Researcher: The target is a bacterial hemerythrin: MTQTPDLDVRELAPAQRHSTIFGTWSALPPGEAFILVNDHDPKPLSYQFAAEHPGEYTWDYQENGPEVWRVKIGKTDKSA

The starting nanobody is: EVKLVESGGGLVQPGGSLRLSCAASGRISDIIIMGWYRQTPGKQRDLVAGIVISGLLLYGDSVKGRFTISRDNTKNTVYLQMNSLKPEDTAVYYCAAEELRYYNRLEPAYWGQGTQVTVSS

Here is the predicted structure of the unmutated complex.
Amino acid sequence: MTQTPDLDVRELAPAQRHSTIFGTWSALPPGEAFILVNDHDPKPLSYQFAAEHPGEYTWDYQENGPEVWRVKIGKTDKSA
Amino acid sequence: EVKLVESGGGLVQPGGSLRLSCAASGRISDIIIMGWYRQTPGKQRDLVAGIVISGLLLYGDSVKGRFTISRDNTKNTVYLQMNSLKPEDTAVYYCAAEELRYYNRLEPAYWGQGTQVTVSS
């Protein structure tokens, strides 16, 4: 039984997708995550996370297309 | 410019309920997330609940199962139903909104004036 909610961006206008994903991630409490549901590989987004938020996020593919891509994107806990 | 107006705060006993409302006006088409933060003196604002334009709901750990966020798109209004209130829920509750073109900042772009919620016998 999963507690990780879906963020489905396939019905959003393309111009809204990037900001909605980053805004949602930014708002996450530490240790929380969502499943990004996209119609193509969001790999370029992972490069931006790595450049701007190193050590602050997690990225785990759940489904690898070709029609539906699911990636679990999380916020790390505050380091001890 | 977006204007947020909160209402619904007050004093309640432990175990009680309150419902907060936040009405948005202005250039609301740019809003991608609306929600609620709360702050006690000397502490930073913590996310209570948020609703993303996709429909995704976010909740802070301490309120999961007790609080419910909802949205009336016809009125651009977000509601926070707070049940099973505890003394530790006492805080100033702020409505907040995240805007499309400021997505990479560390905090929401717009804030309401805040409404006090006090849970005490």

Modeller: All structures and binding effects here are computed predictions, not measurements.

Researcher: With residues numbered sequentially along each chain, the first round is L100I, in the binder's CDR3. How does it do?

Modeller: It scores level with the start, which remains the running best. Leu100 lies against target Gln16 and makes a backbone hydrogen bond to Ser19. Isoleucine keeps both interactions and adds packing against Ser19, to no evident benefit.

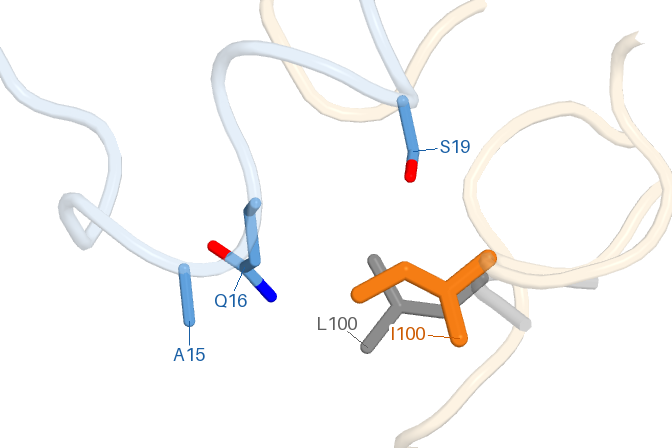
L100I beside target Ala15, Gln16 and Ser19, with the old side chain gray, the new one orange and target residues blue. Here and below, any dashes link polar atoms that lie close in one sampled model; the text follows the consensus of the predictions, so the two can differ.

Researcher: What about V52T, in CDR2?

Modeller: That scores far below the running best. Val52 rests on target Thr24, while the variant cannot be placed reliably. Threonine has nearly valine's shape but swaps a methyl for a hydroxyl, so this spot probably needs a nonpolar group.

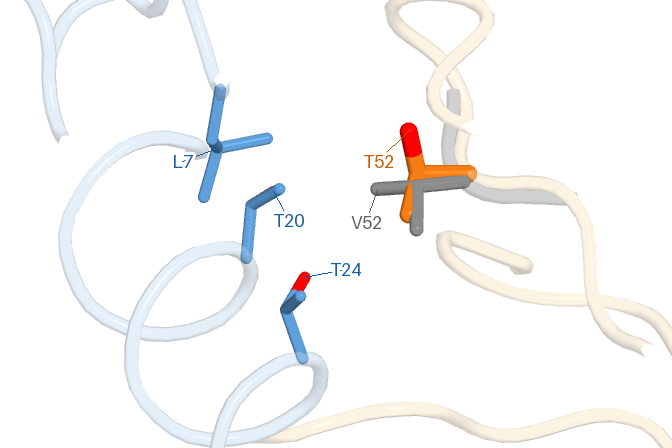
V52T overlaid on the earlier design's pose, with target Leu7, Thr20 and Thr24.

Researcher: And I33V/L57P/N104G, one mutation in each CDR?

Modeller: Together they score far below the running best, with no dependable binding arrangement. Of the original residues, only Ile33 has a steady contact, with target Gly23. Valine may shorten that reach, proline may distort CDR2 and glycine may loosen CDR3, but their effects cannot be separated.

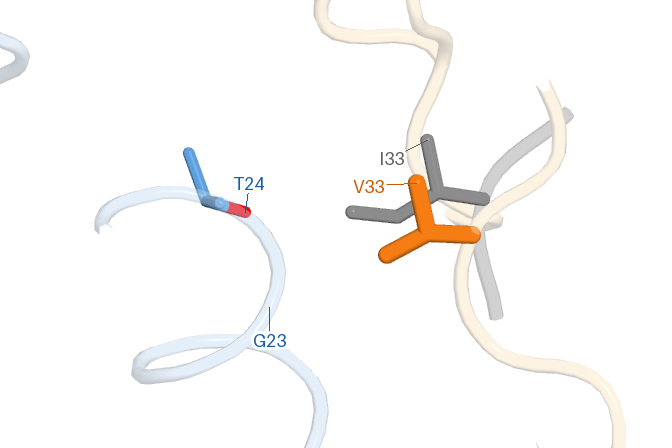
I33V with target Gly23 and Thr24.

Researcher: How does S54D fare, in CDR2?

Modeller: It also scores far below the running best. Ser54 just brushes target Leu7 and Asp8, and the variant's placement is uncertain. A carboxylate between a hydrophobic side chain and another negative charge is plausibly a poor fit.

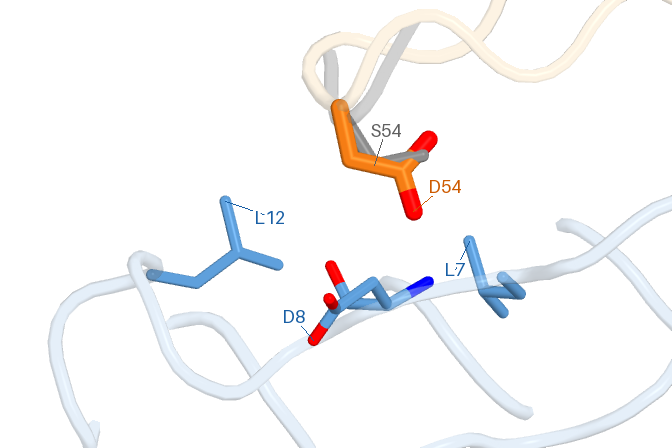
S54D overlaid on the earlier design's pose, with target Leu7, Asp8 and Leu12.

Researcher: What does L100K do in CDR3?

Modeller: It scores about the same as the start and is not kept. Leucine's packing on target Gln16 and backbone hydrogen bond to Ser19 give way to glancing contacts with Ala15, Gln16 and Ser19. Those leucine interactions apparently contribute little.

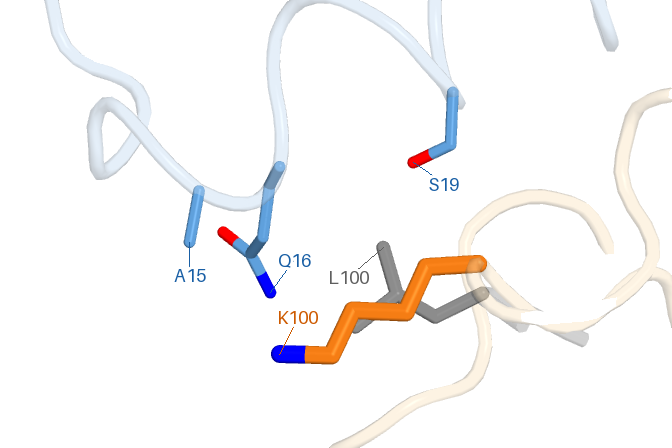
L100K with target Ala15, Gln16 and Ser19.

Researcher: And Y103N, further along that loop?

Modeller: The score is essentially unchanged, so tyrosine stays. Tyr103 lies against target His18, Ser19 and Phe22 and hydrogen-bonds to His18, whereas asparagine holds no consistent contact. The contacts do not explain why that loss is tolerated.

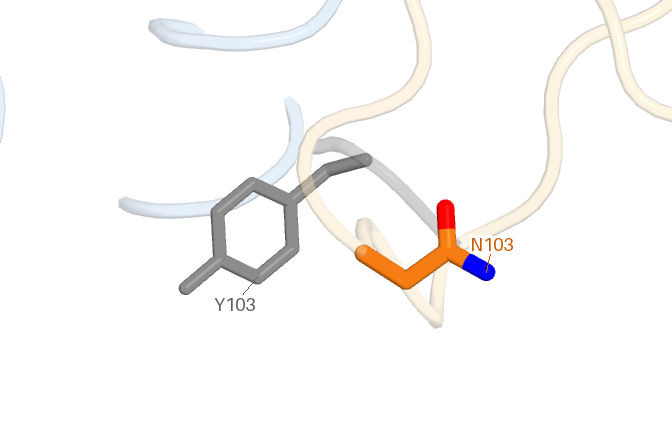
Y103N, with the old binder overlaid on the new pose and no target residue near enough to draw.

Researcher: What happens with E98W, also in CDR3?

Modeller: It scores above the start and becomes the running best. Glu98 has no stable partner on the target, but tryptophan reaches Ser26 and Ala27 on a target helix. Its broad ring may cover the surface these small residues leave open, and removing the negative charge may also help.

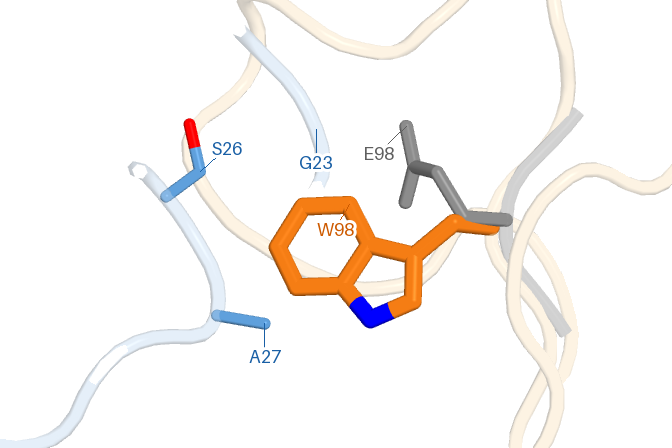
E98W with target Gly23, Ser26 and Ala27.

Researcher: With Trp98 in place, how does L56M do in CDR2?

Modeller: This scores above the running best and is carried forward. Leu56 contacts target Pro5 and Leu7; methionine keeps those and adds Asp6, Thr24 and Phe34. Its longer, unbranched side chain seems better able to settle where the target's strands meet the helix.

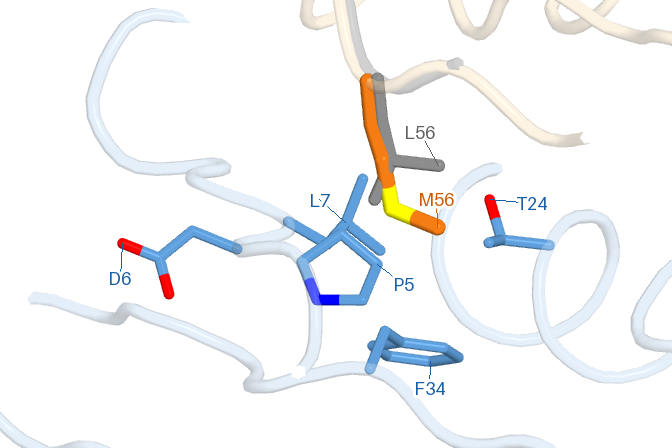
L56M with target Pro5, Asp6, Leu7, Thr24 and Phe34.

Researcher: And I33P, in CDR1?

Modeller: Its score falls far below the running best. Ile33 now sits against target Gly23 and Thr24, and the proline variant has no trustworthy docked position. Proline offers less reach, lacks a backbone NH and restricts the chain, so it could disturb both the packing and the binder's own shape.

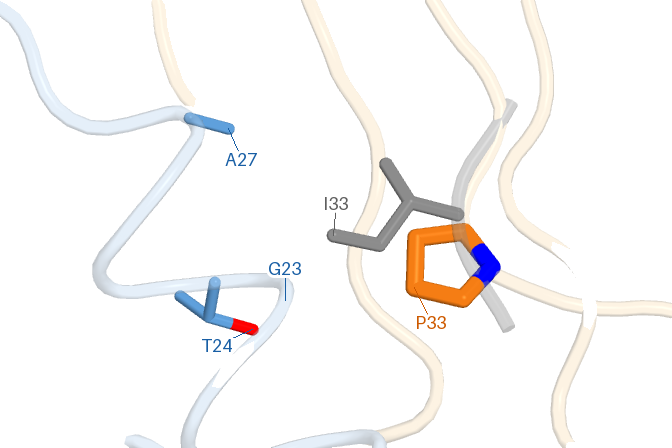
I33P overlaid on the earlier design's pose, with target Gly23, Thr24 and Ala27.

Researcher: What does L100K do alongside Trp98 and Met56?

Modeller: It again scores level, leaving the running best as it is. Leucine packs against target Gln16 and Ser19, with its backbone hydrogen bond to Ser19, while lysine only grazes Ser19. The position looks permissive in this setting too.

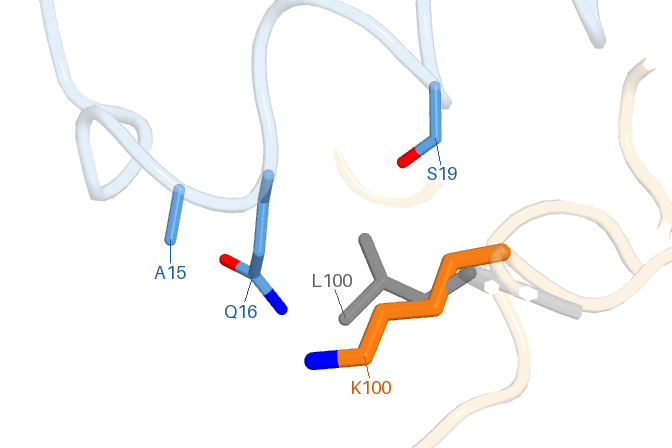
L100K near target Ala15, Gln16 and Ser19.

Researcher: How about W98K/E99D/L100K, three neighbours in CDR3?

Modeller: The combination scores above the running best and replaces it. Lys98 rests on target Gly23, whereas tryptophan covered Ser26 and Ala27. Position 99 has no steady contact before or after, Lys100 only skims target Gln16 and Ser19, and binder Ile33 loses its packing on Gly23.

These contacts do not explain the gain. A more positive loop might suit the acidic target, but L100K alone is neutral, and neither of the other mutations is tested by itself.

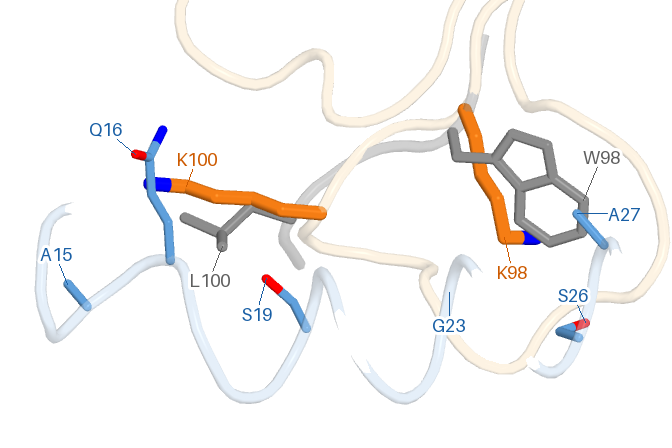
W98K and L100K with target Ala15, Gln16, Ser19, Gly23, Ser26 and Ala27.

Researcher: From that design, what does I32S do in CDR1?

Modeller: It scores far below the running best. Ile32 makes only light contact with target Ser19, Thr20 and Gly23. Serine loses even that, and binder Ile53 also loses its packing on target Gln16. The isoleucine may therefore help position the neighbouring loop, which would account for so large an effect.

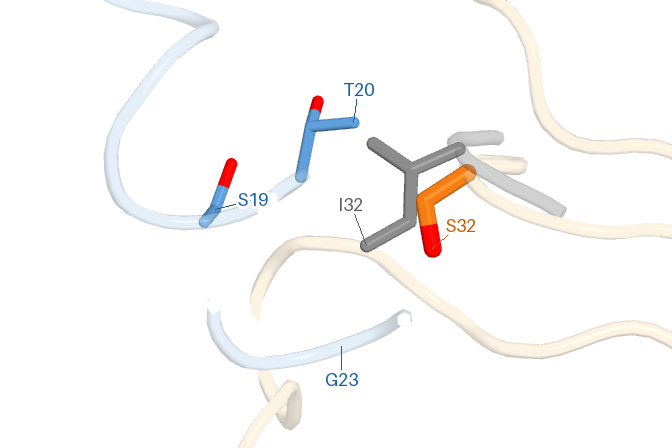
I32S with target Ser19, Thr20 and Gly23.

Researcher: And Y103R, in CDR3?

Modeller: That scores below the running best. Tyr103 still lies against target His18, Ser19 and Phe22, but its hydrogen bond now goes to Gln48. Arginine retains Ser19 and Phe22 and forms a salt bridge with Glu52, while giving up His18 and Gln48. The charge pair apparently does not make up for the lost ring and hydroxyl.

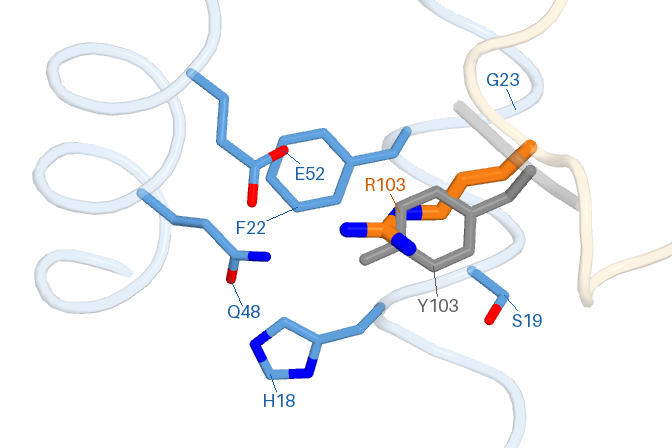
Y103R with target His18, Ser19, Phe22, Gln48 and Glu52.

Researcher: What about L106G, in the same loop?

Modeller: It scores on a par with the running best and is not adopted. Leucine and glycine both make only marginal contact with target Ser26, suggesting that this side chain adds little to the interface.

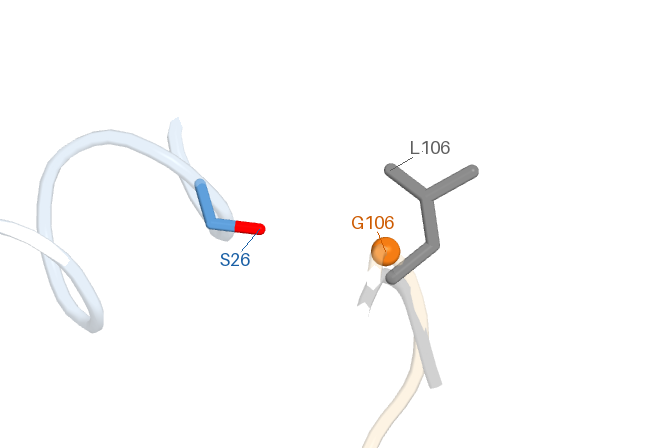
L106G beside target Ser26.

Researcher: How does S54T fare, in CDR2?

Modeller: The two designs score about alike, so serine stays. Ser54 brushes target Leu7, Asp8 and Leu12, while threonine packs more fully against both leucines, presumably through its extra methyl. Meanwhile binder Ile53 trades target Gln16 for Thr20, a shift that may offset any gain.

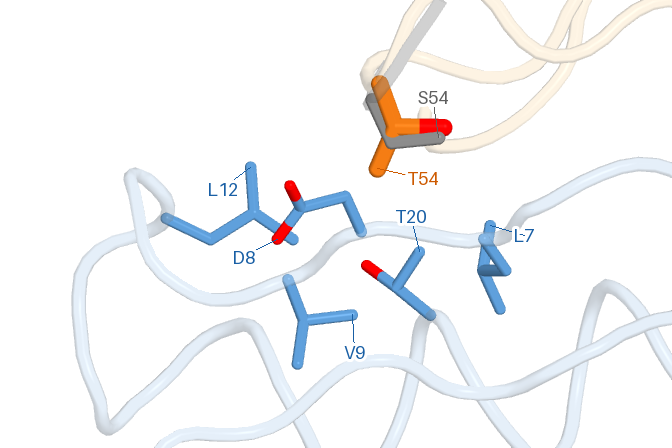
S54T with target Leu7, Asp8, Val9, Leu12 and Thr20.

Researcher: And S54G?

Modeller: Glycine scores below the running best. Of serine's light contacts, only the one with target Leu12 survives, although binder Ile53 gains packing on Thr20. Removing the side chain may leave a gap or make the CDR2 turn too flexible.

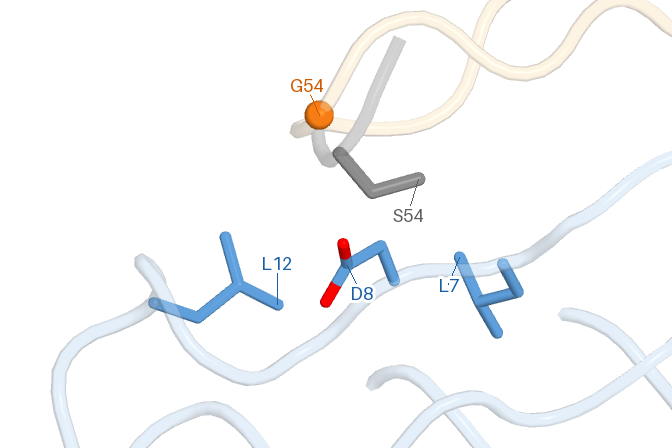
S54G with target Leu7, Asp8 and Leu12.

Researcher: What comes of L57V/K98E/Y103F, across CDR2 and CDR3?

Modeller: This round scores far below the running best. Val57 loses leucine's faint contact with target Pro5. Glu98 still meets Gly23, but with the opposite charge, and Phe103 keeps the ring contacts without the hydrogen bond to Gln48. New packing of binder Ile33 on target Gly23 and binder Leu58 on target Ala27 does not compensate. The charge reversal and missing hydroxyl are both plausible causes, but no mutation is isolated.

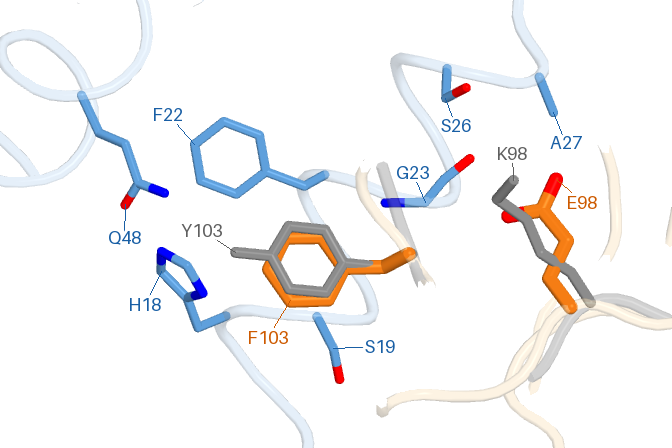
Y103F and K98E with target His18, Ser19, Phe22, Gly23, Ser26, Ala27 and Gln48.

Researcher: And Y103I on its own?

Modeller: It scores below the running best. Isoleucine holds on to target Ser19 and Phe22 but loses His18 and the bond to Gln48. At target Ser26, binder Lys98 gains a hydrogen bond while binder Arg105 loses its backbone one. A shorter, purely hydrophobic side chain seems unable to span this patch as tyrosine does.

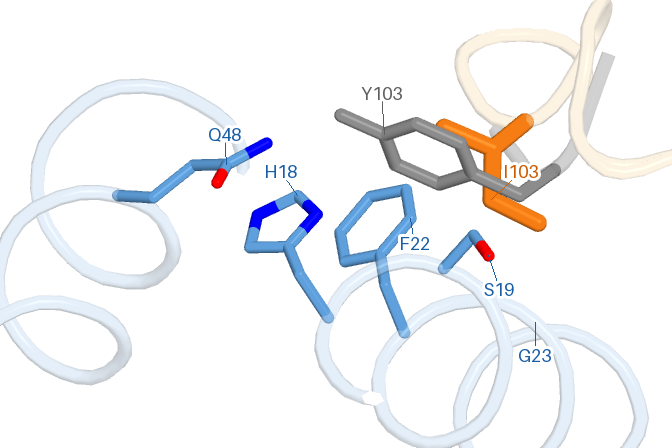
Y103I with target His18, Ser19, Phe22, Gly23 and Gln48.

Researcher: Which design ranks highest overall?

Modeller: The one carrying L56M/E98K/E99D/L100K. It scores far above the start, and its interface is predicted with moderate confidence.

Its sequence is: EVKLVESGGGLVQPGGSLRLSCAASGRISDIIIMGWYRQTPGKQRDLVAGIVISGMLLYGDSVKGRFTISRDNTKNTVYLQMNSLKPEDTAVYYCAAKDKRYYNRLEPAYWGQGTQVTVSS

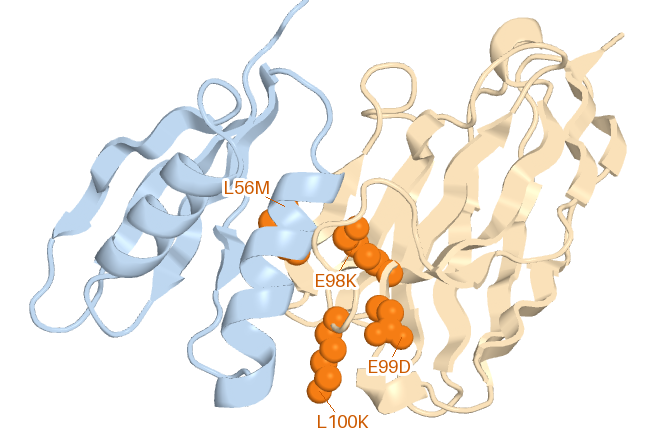
The whole final complex, with the target pale blue, the binder pale orange and side chains that differ from the start as orange spheres.

Researcher: So what does this target want from a binder?

Modeller: In CDR2, the predictions favor a long, flexible hydrophobic residue at 56, with methionine reaching target Pro5, Asp6, Leu7, Thr24 and Phe34. They also favor nonpolar valine at 52 and a small, uncharged side chain, serine or threonine, at 54.

In CDR3, they favor Lys98, Asp99 and Lys100 as a set, and tryptophan over glutamate at 98. In that lysine-bearing loop, tyrosine is preferred at 103, covering target His18, Ser19 and Phe22 and bonding to Gln48, although asparagine is tolerated in the starting design. Positions 100 and 106 accept the substitutions tried.

The modelled interface also has binder Ile53 on target Leu12 and Gln16, framework Leu47 on target Pro29, and a backbone hydrogen bond between binder Arg105 and target Ser26. Framework Lys64 forms a salt bridge with target Glu32, which also lies near the binder's like-charged Asp61. None of these positions is varied, so their importance is untested.

The predictions disfavor threonine at 52, aspartate or glycine at 54, and replacing the CDR1 isoleucines with serine at 32 or proline at 33. Even where direct contact is slight, they favor preserving the residues that appear to hold these loops in shape.